Substitutions in a nanobody modelled against POP5

A phenylalanine on a target helix, approached by both CDR1 and CDR3 of the starting nanobody, marks this site on the ribonuclease P/MRP protein subunit POP5 from an assassin bug (Reduviidae). All structures and binding effects described here come from computation, not experiment.

Target sequence: MVRFKNRYVAVEVKPEKSSKDFKKLSGKELSRQILCVVSRLHGEFGLAAVRHGFSVSYCNEITHIAIIRVRHGPHKIVTSSFPAITSLGNVQAKINTLYVGGTLHQCYKMILKHQKESLLKLLPSIKEEERLFFEEEFLNLGGFLTKKQRDK

Starting nanobody: QVQLVETGGGLVQAGGSLRLSCAASGNISDFIIMGWYRQAPGKQRELVAAISSNGRTRYADSVQGRFTISRDNAKNAVYLQMNSLTPEDTAVYFCNAYRYSYYYPLGLVAYWGQGTQVTVSS

Modelled complex:
């Protein structure tokens, strides 16, 4: 049943270079801004299509990575609205789609892949067990899917 | 623009102790991990010790139990206490720090000090 499927949209929020007003990412503020822009671009019908089943399932305040749950189909309305979003609160920022998956696990794997690639570029050659310490701290493995951060 | 400056290196007899200090010139509250690496002549740079923003530590096997890393966020500094030194500890010691990029939060940025020489004589 296609209408019962969800899509999980992994995004990053990129503040403008050298922003003095850089703030922790708020999932509530992100949700509000997305729905506001969807309403402006796609009207009441677009908003209604998106609103049911919409949530910010994961929002990392520090890395500015979020995962947005949306019904399959209407998720395209959400992602197509991102170019029209130029600020979040009082901070100039852009939303980039990193991945669209059918599960949180798929999004988790993709986020880890991107962060591991960045980590490997910066670390000197080190033993694998030492690298695991860096991976845990940089990737926030214990907090990515914690009950505090997950939307059930 | 962050600069890391190491102090406390020098010449010491085997069995002795040294304390290295690394002072940051800027705000280090954003650093996820700070640490120490070392490089002996003709060898690759290797991890000595690392400390996260929440105080978790990791040591190379060769220094475990002899070296202690600590972090003072109020002073924007990291320290390495080195005890029971042996000639095998002779190297240039580098302070470093890592944070998320402001322009690509999936990305990381590393800062490195210039290094301080530690020489352990027999």
């Amino acid at each position: 049943m296609v209408r019962f499927k969800n899509r999980y949209v992994a995004v990053e929020v990129k503040p403008e270079k050298s922003s003095k007003d850089f703030k922790k990412l708020s999932g509530k503020e992100l949700s509000r801004q997305i729905l506001c822009v969807v309403s402006r671009l796609h009207g009441e019908f677009g908003l209604a299509a998106v609103r049911h089943g919409f949530s910010v399932s994961y929002c990392n305040e520090i890395t500015h990575i979020a995962i947005i749950r949306v019904r399959h189909g209407p998720h395209k309305i959400v992602t197509s609205s991102f170019p029209a979003i130029t600020s979040l609160g009082n901070v100039q920022a852009k939303i980039n789609t990193l991945y669209v998956g059918g599960t949180l696990h798929q999004c988790y794997k993709m986020i880890l892949k991107h962060q591991k690639e960045s980590l490997l570029k910066l670390l000197p050659s080190i033993k694998e067990e030492e690298r695991l310490f860096f991976e845990e701290e940089f990737l926030n493995l214990g907090g990515f899917l914690t009950k505090k951060q997950r939307d059930k | 623009q962050v600069q890391l400056v190491e102090t406390g290196g020098g010449l010491v007899q085997a069995g002795g102790s040294l304390r290295l200090s690394c002072a940051a010139s800027g705000n280090i509250s954003d650093f996820i991990i700070m640490g120490w690496y070392r490089q002996a002549p003709g060898k690759q740079r290797e991890l000595v010790a690392a400390i996260s923003s929440n105080g978790r530590t990791r040591y190379a096997d060769s220094v475990q139990g002899r070296f202690t890393i600590s972090r003072d966020n109020a002073k924007n500094a990291v320290y390495l206490q080195m005890n029971s030194l042996t000639p095998e500890d002779t190297a240039v010691y580098f302070c470093n720090a890592y944070r998320y990029s402001y322009y690509y939060p999936l990305g990381l940025v590393a800062y490195w000090g210039q290094g301080t020489q530690v020489t352990v004589s027999s």

Numbering runs sequentially along each chain rather than by an antibody scheme. The phenylalanine is target Phe138, which lies with Phe133 and Phe134 beside the acidic Glu136 and Glu137. Every substitution is in the nanobody, and each variant is built on and compared with the current lead, initially the starting design.

Tyr98Gly, in CDR3, is predicted to be very harmful. The tyrosine rests against target Leu123, Phe134 and Phe138, whereas the glycine variant cannot be placed reliably on the target. Removing the side chain probably empties a hydrophobic patch and may loosen the loop.

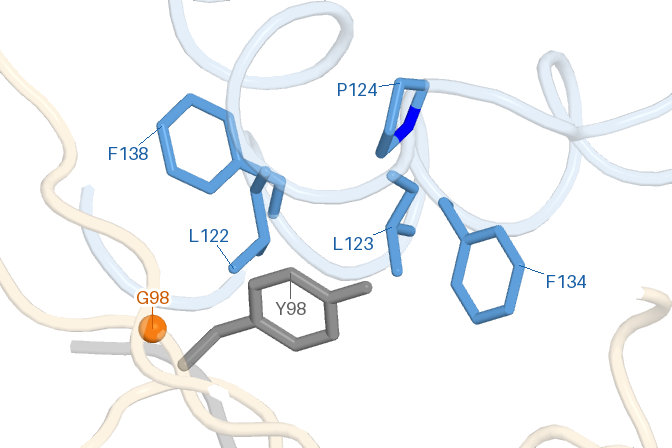
Tyr98Gly near target Leu123, Phe134 and Phe138, with the old side chain in gray, the new residue in orange and target residues in blue. Only one of the repeated predictions is pictured each time, with dashes for its possible hydrogen bonds; the discussion ignores those that don't recur across predictions.

Thr57Phe + Tyr102Glu scores above the starting design and becomes the current lead. Position 57, in CDR2, only grazes target Phe133 before and after. In CDR3, Tyr102 has no stable contact, while Glu102 brushes target Lys14, and nanobody Leu106 gains packing against target Met110 and Ile111. Charge attraction or a resettled loop could contribute, but neither substitution can be credited alone.

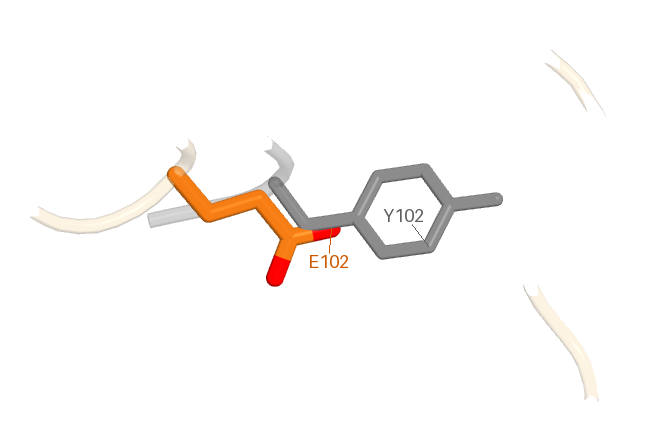
Tyr102Glu, with no target residue near enough to be drawn.

Gly107Glu + Leu108Ile, both in CDR3, is predicted to be helpful and is carried forward. Position 107 stays at the fringe of target Ser118. Ile108 keeps the leucine's backbone hydrogen bond to Ser118 and its packing against Leu119 and Phe138, and now packs against Gln115 and Leu122 in place of Ser118. Nanobody Tyr103 reaches target Lys14, and Pro105 replaces Leu106 against target Ile65. The branched isoleucine may fit this helical surface better, though the glutamate could also matter.

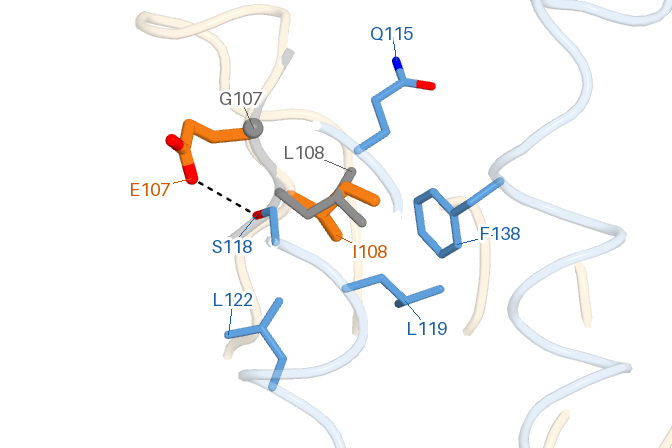
Gly107Glu + Leu108Ile beside target Gln115, Ser118, Leu119, Leu122 and Phe138.

Tyr98Ile + Ile108Pro scores far below the current lead. Ile98 keeps target Phe134 and Phe138 but trades Leu122 and Leu123 for Leu119. Pro108 still lies on the helix, yet the hydrogen bond to Ser118 disappears, consistent with proline's lack of an amide hydrogen. Despite some new CDR2 contacts with target Glu137, Ile32 and Ile33 of CDR1 lose packing, suggesting a wider shift.

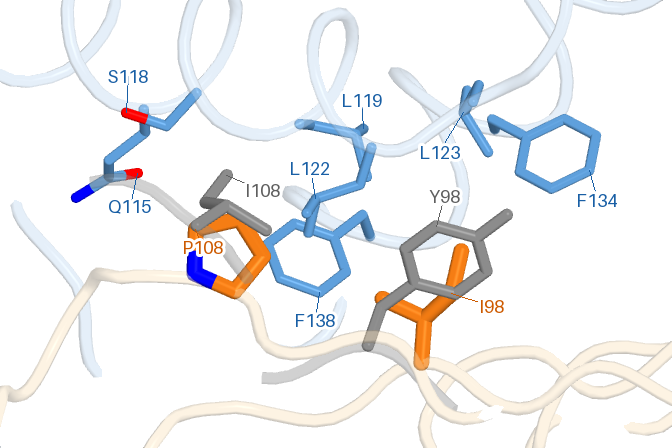
Tyr98Ile + Ile108Pro among target Ser118, Leu119, Leu122, Leu123, Phe134 and Phe138.

Arg56Ser + Phe57Val, in CDR2, is predicted to be harmless but offers no gain, so the lead stays. Ser56 retains contact with target Phe133 while giving up the arginine's salt bridge to Glu137, and position 57 remains peripheral. Neither the bridge nor the ring at 57 appears essential.

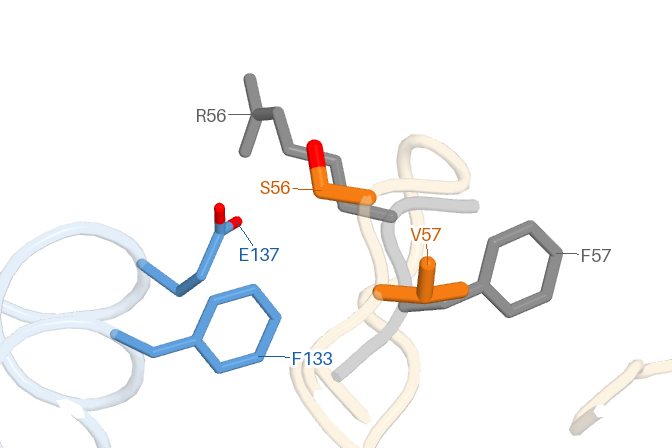
Arg56Ser + Phe57Val near target Phe133 and Glu137.

For Ile32Phe + Leu106Tyr, the predicted effect is severely harmful. In the lead, Ile32 meets target Glu137 and Phe138, and Leu106 sits against Leu98, Ile111 and His114. The variant has no dependable binding pose. Either aromatic ring might be too bulky for a space that suits an aliphatic side chain.

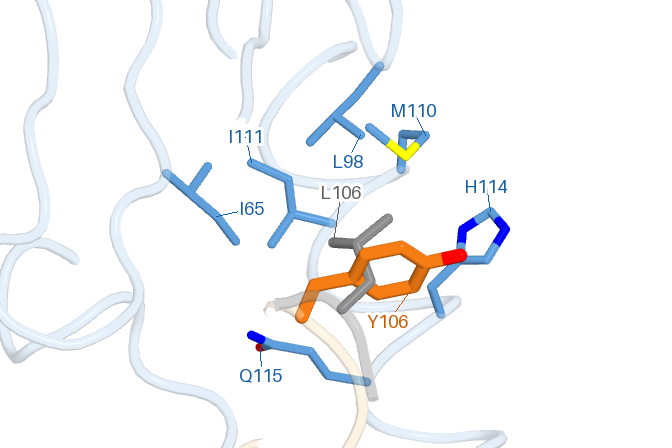
Leu106Tyr near target Leu98, Ile111 and His114, with the variant laid onto the earlier design's pose.

Tyr98Ile alone scores level with the current lead and is not kept. Isoleucine loses target Leu122 and Leu123 but still covers Phe134 and Phe138, which seems sufficient. The earlier failure of Tyr98Ile + Ile108Pro therefore points to the proline, alone or in combination.

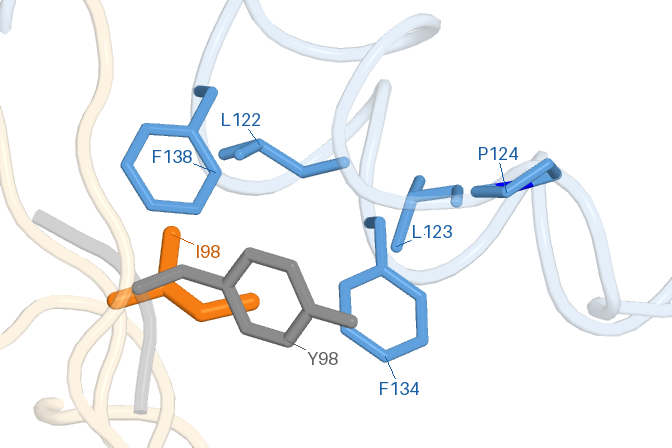
Tyr98Ile beside target Leu122, Leu123, Phe134 and Phe138.

Ile108Trp falls far below the current lead. Tryptophan touches all the target residues that isoleucine packs against, but loses the backbone hydrogen bond to Ser118. Nanobody Tyr100 also loses its packing against target Phe138 and its hydrogen bond to that residue's backbone. The large indole probably pushes CDR3 out of position.

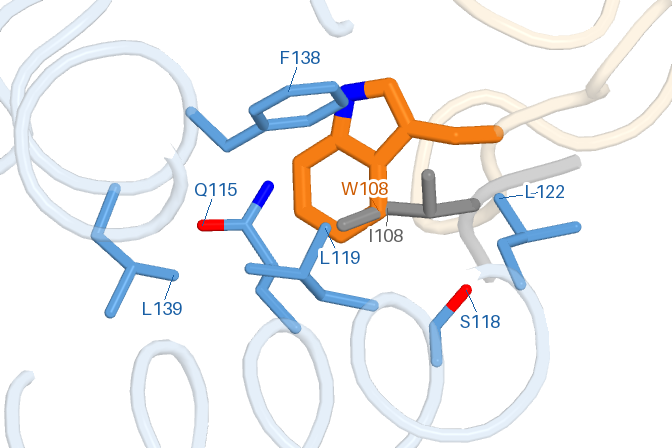
Ile108Trp against target Gln115, Ser118, Leu119, Leu122 and Phe138.

Arg99Tyr + Tyr103Gly, in CDR3, is predicted to be strongly harmful. Arg99 skims target Phe138 and Tyr103 lies against Lys14, whereas neither replacement holds a contact. Nanobody Tyr104 takes over at Lys14, but Tyr98 loses target Leu122, and Pro105 loses Glu12 and Ile65. This looks like a rearranged loop, which either substitution could cause.

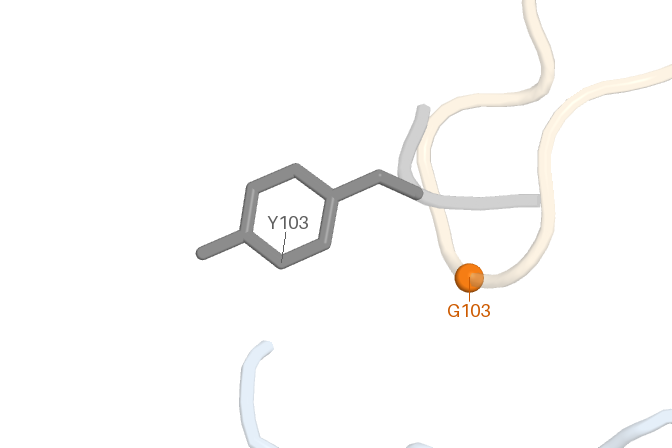
Tyr103Gly, with the old binder laid onto the new pose and no target residue close enough to be drawn.

With Tyr98Leu, the prediction is essentially unchanged, and tyrosine stays. Leucine gives up target Leu123 but retains Leu122, Phe134 and Phe138. Together with the isoleucine and glycine results, this suggests that position 98 needs hydrophobic bulk rather than a ring or hydroxyl.

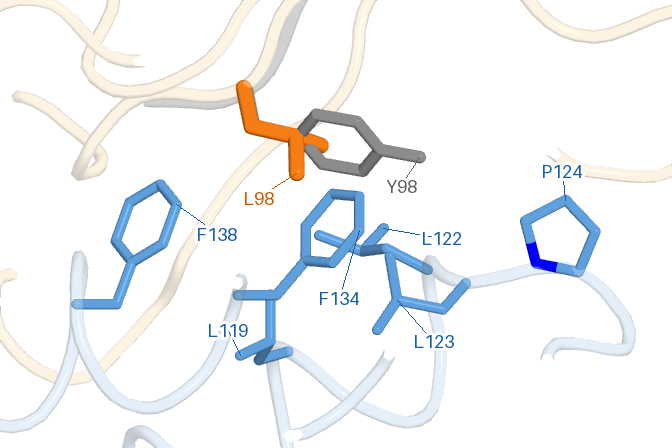
Tyr98Leu near target Leu122, Leu123, Phe134 and Phe138.

Tyr103Glu scores above the current lead and replaces it. Packing against target Lys14 gives way to a backbone hydrogen bond with that residue. An acidic side chain plausibly suits the lysine's surroundings, although no salt bridge is modelled.

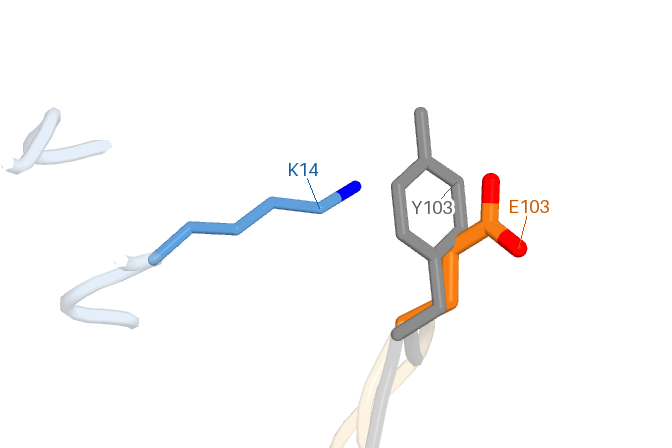
Tyr103Glu beside target Lys14.

Arg56Lys is predicted to be neutral and is not adopted. Lysine preserves the salt bridge to target Glu137, as expected of another long, positively charged side chain.

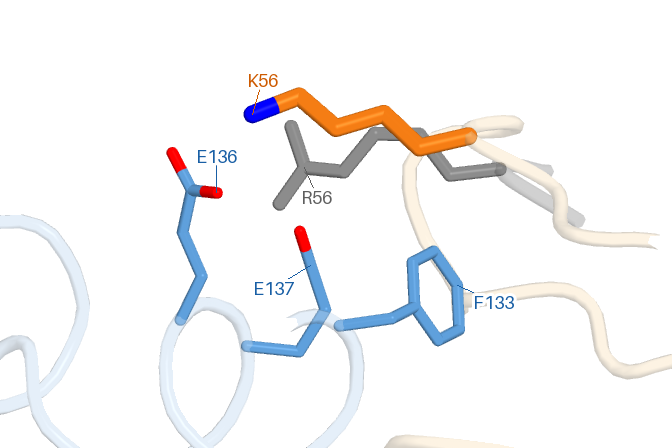
Arg56Lys near target Phe133, Glu136 and Glu137.

Ser52Tyr, in CDR2, scores far below the current lead. Serine fits against target Glu137, and tyrosine additionally reaches Phe133. However, nanobody Ile33 and Ala50 both lose Phe133, and framework Asp61 loses its salt bridge to target Lys127. The ring seems to displace its neighbors in a space with little room to spare.

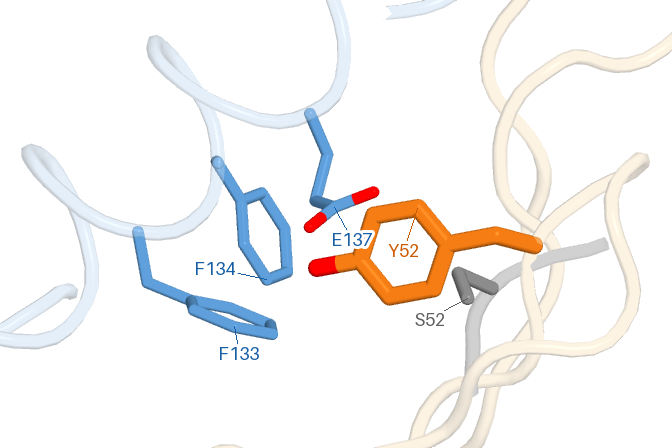
Ser52Tyr against target Phe133, Phe134 and Glu137.

Pro105His + Ile108Val is predicted to be harmful. His105 keeps the proline's contacts with target Glu12 and Ile65, adds Lys14 and His64, and hydrogen-bonds to the backbone of Thr63. Val108 keeps the Ser118 hydrogen bond and most of the packing, but loses Gln115. The contacts do not readily explain the decline, which might reflect lost proline rigidity or valine's smaller size.

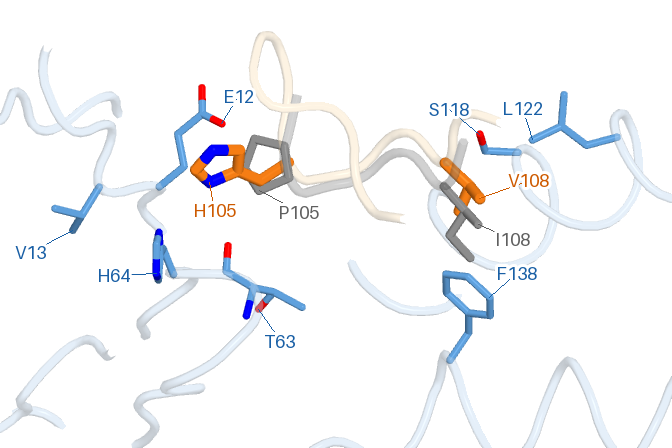
Pro105His + Ile108Val near target Glu12, Thr63, His64, Ser118, Leu122 and Phe138.

Tyr104Ser, in CDR3, is predicted to be helpful and is kept. The tyrosine has no persistent contact in the lead, and serine only brushes target Glu12. Neighboring Pro105, however, gains packing against target Thr63 and a backbone hydrogen bond to Gln115. Shedding an unengaged ring may let the loop settle closer.

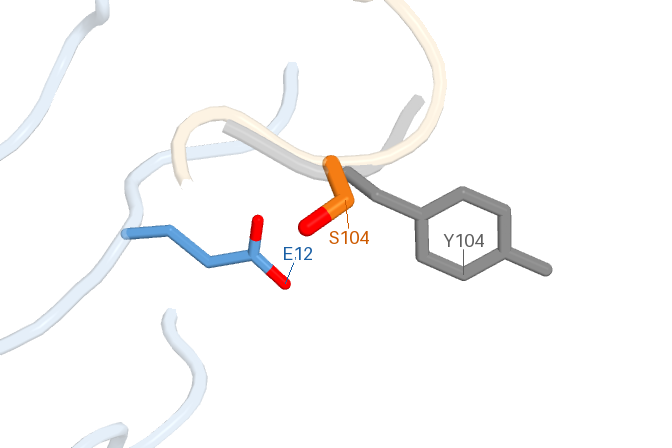
Tyr104Ser near target Glu12.

The best design overall carries Thr57Phe + Tyr102Glu + Tyr103Glu + Tyr104Ser + Gly107Glu + Leu108Ile. It scores far above the starting design, and its interface is predicted with confidence.

Final nanobody: QVQLVETGGGLVQAGGSLRLSCAASGNISDFIIMGWYRQAPGKQRELVAAISSNGRFRYADSVQGRFTISRDNAKNAVYLQMNSLTPEDTAVYFCNAYRYSEESPLEIVAYWGQGTQVTVSS

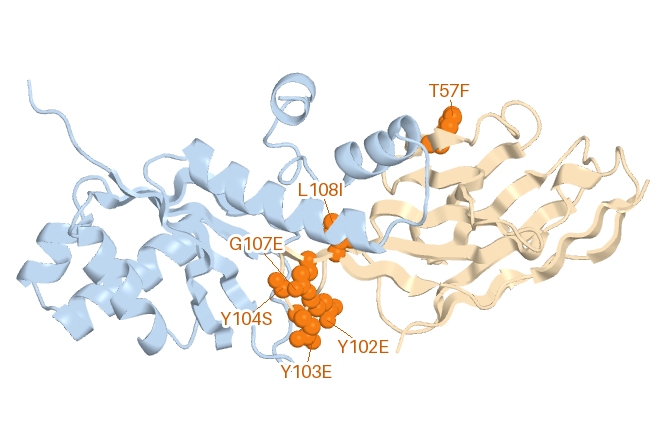
The final complex, with the target in pale blue, the nanobody in pale orange and side chains that differ from the start as orange spheres.

The predictions favor a binder that covers target Phe133, Phe134, Phe138 and the nearby leucines with closely fitting hydrophobic side chains. Nanobody position 98 needs bulk, supplied comparably by tyrosine, leucine or isoleucine. Position 108 does best in designs with isoleucine and an intact backbone hydrogen bond to target Ser118. Nanobody Ile32, Ile33, Tyr100, Pro105 and Leu106 complete the modelled core, though none is tested alone.

At the edges, the predictions favor a small residue at nanobody position 52, glutamate at 103 facing target Lys14, and serine over tyrosine at 104. Glutamates at 102 and 107 are supported only as parts of pairs, and position 56 is tolerant. The changes to avoid are glycine at 98, tryptophan and probably proline at 108, and tyrosine at 52, along with the pairs Ile32Phe + Leu106Tyr, Arg99Tyr + Tyr103Gly and Pro105His + Ile108Val.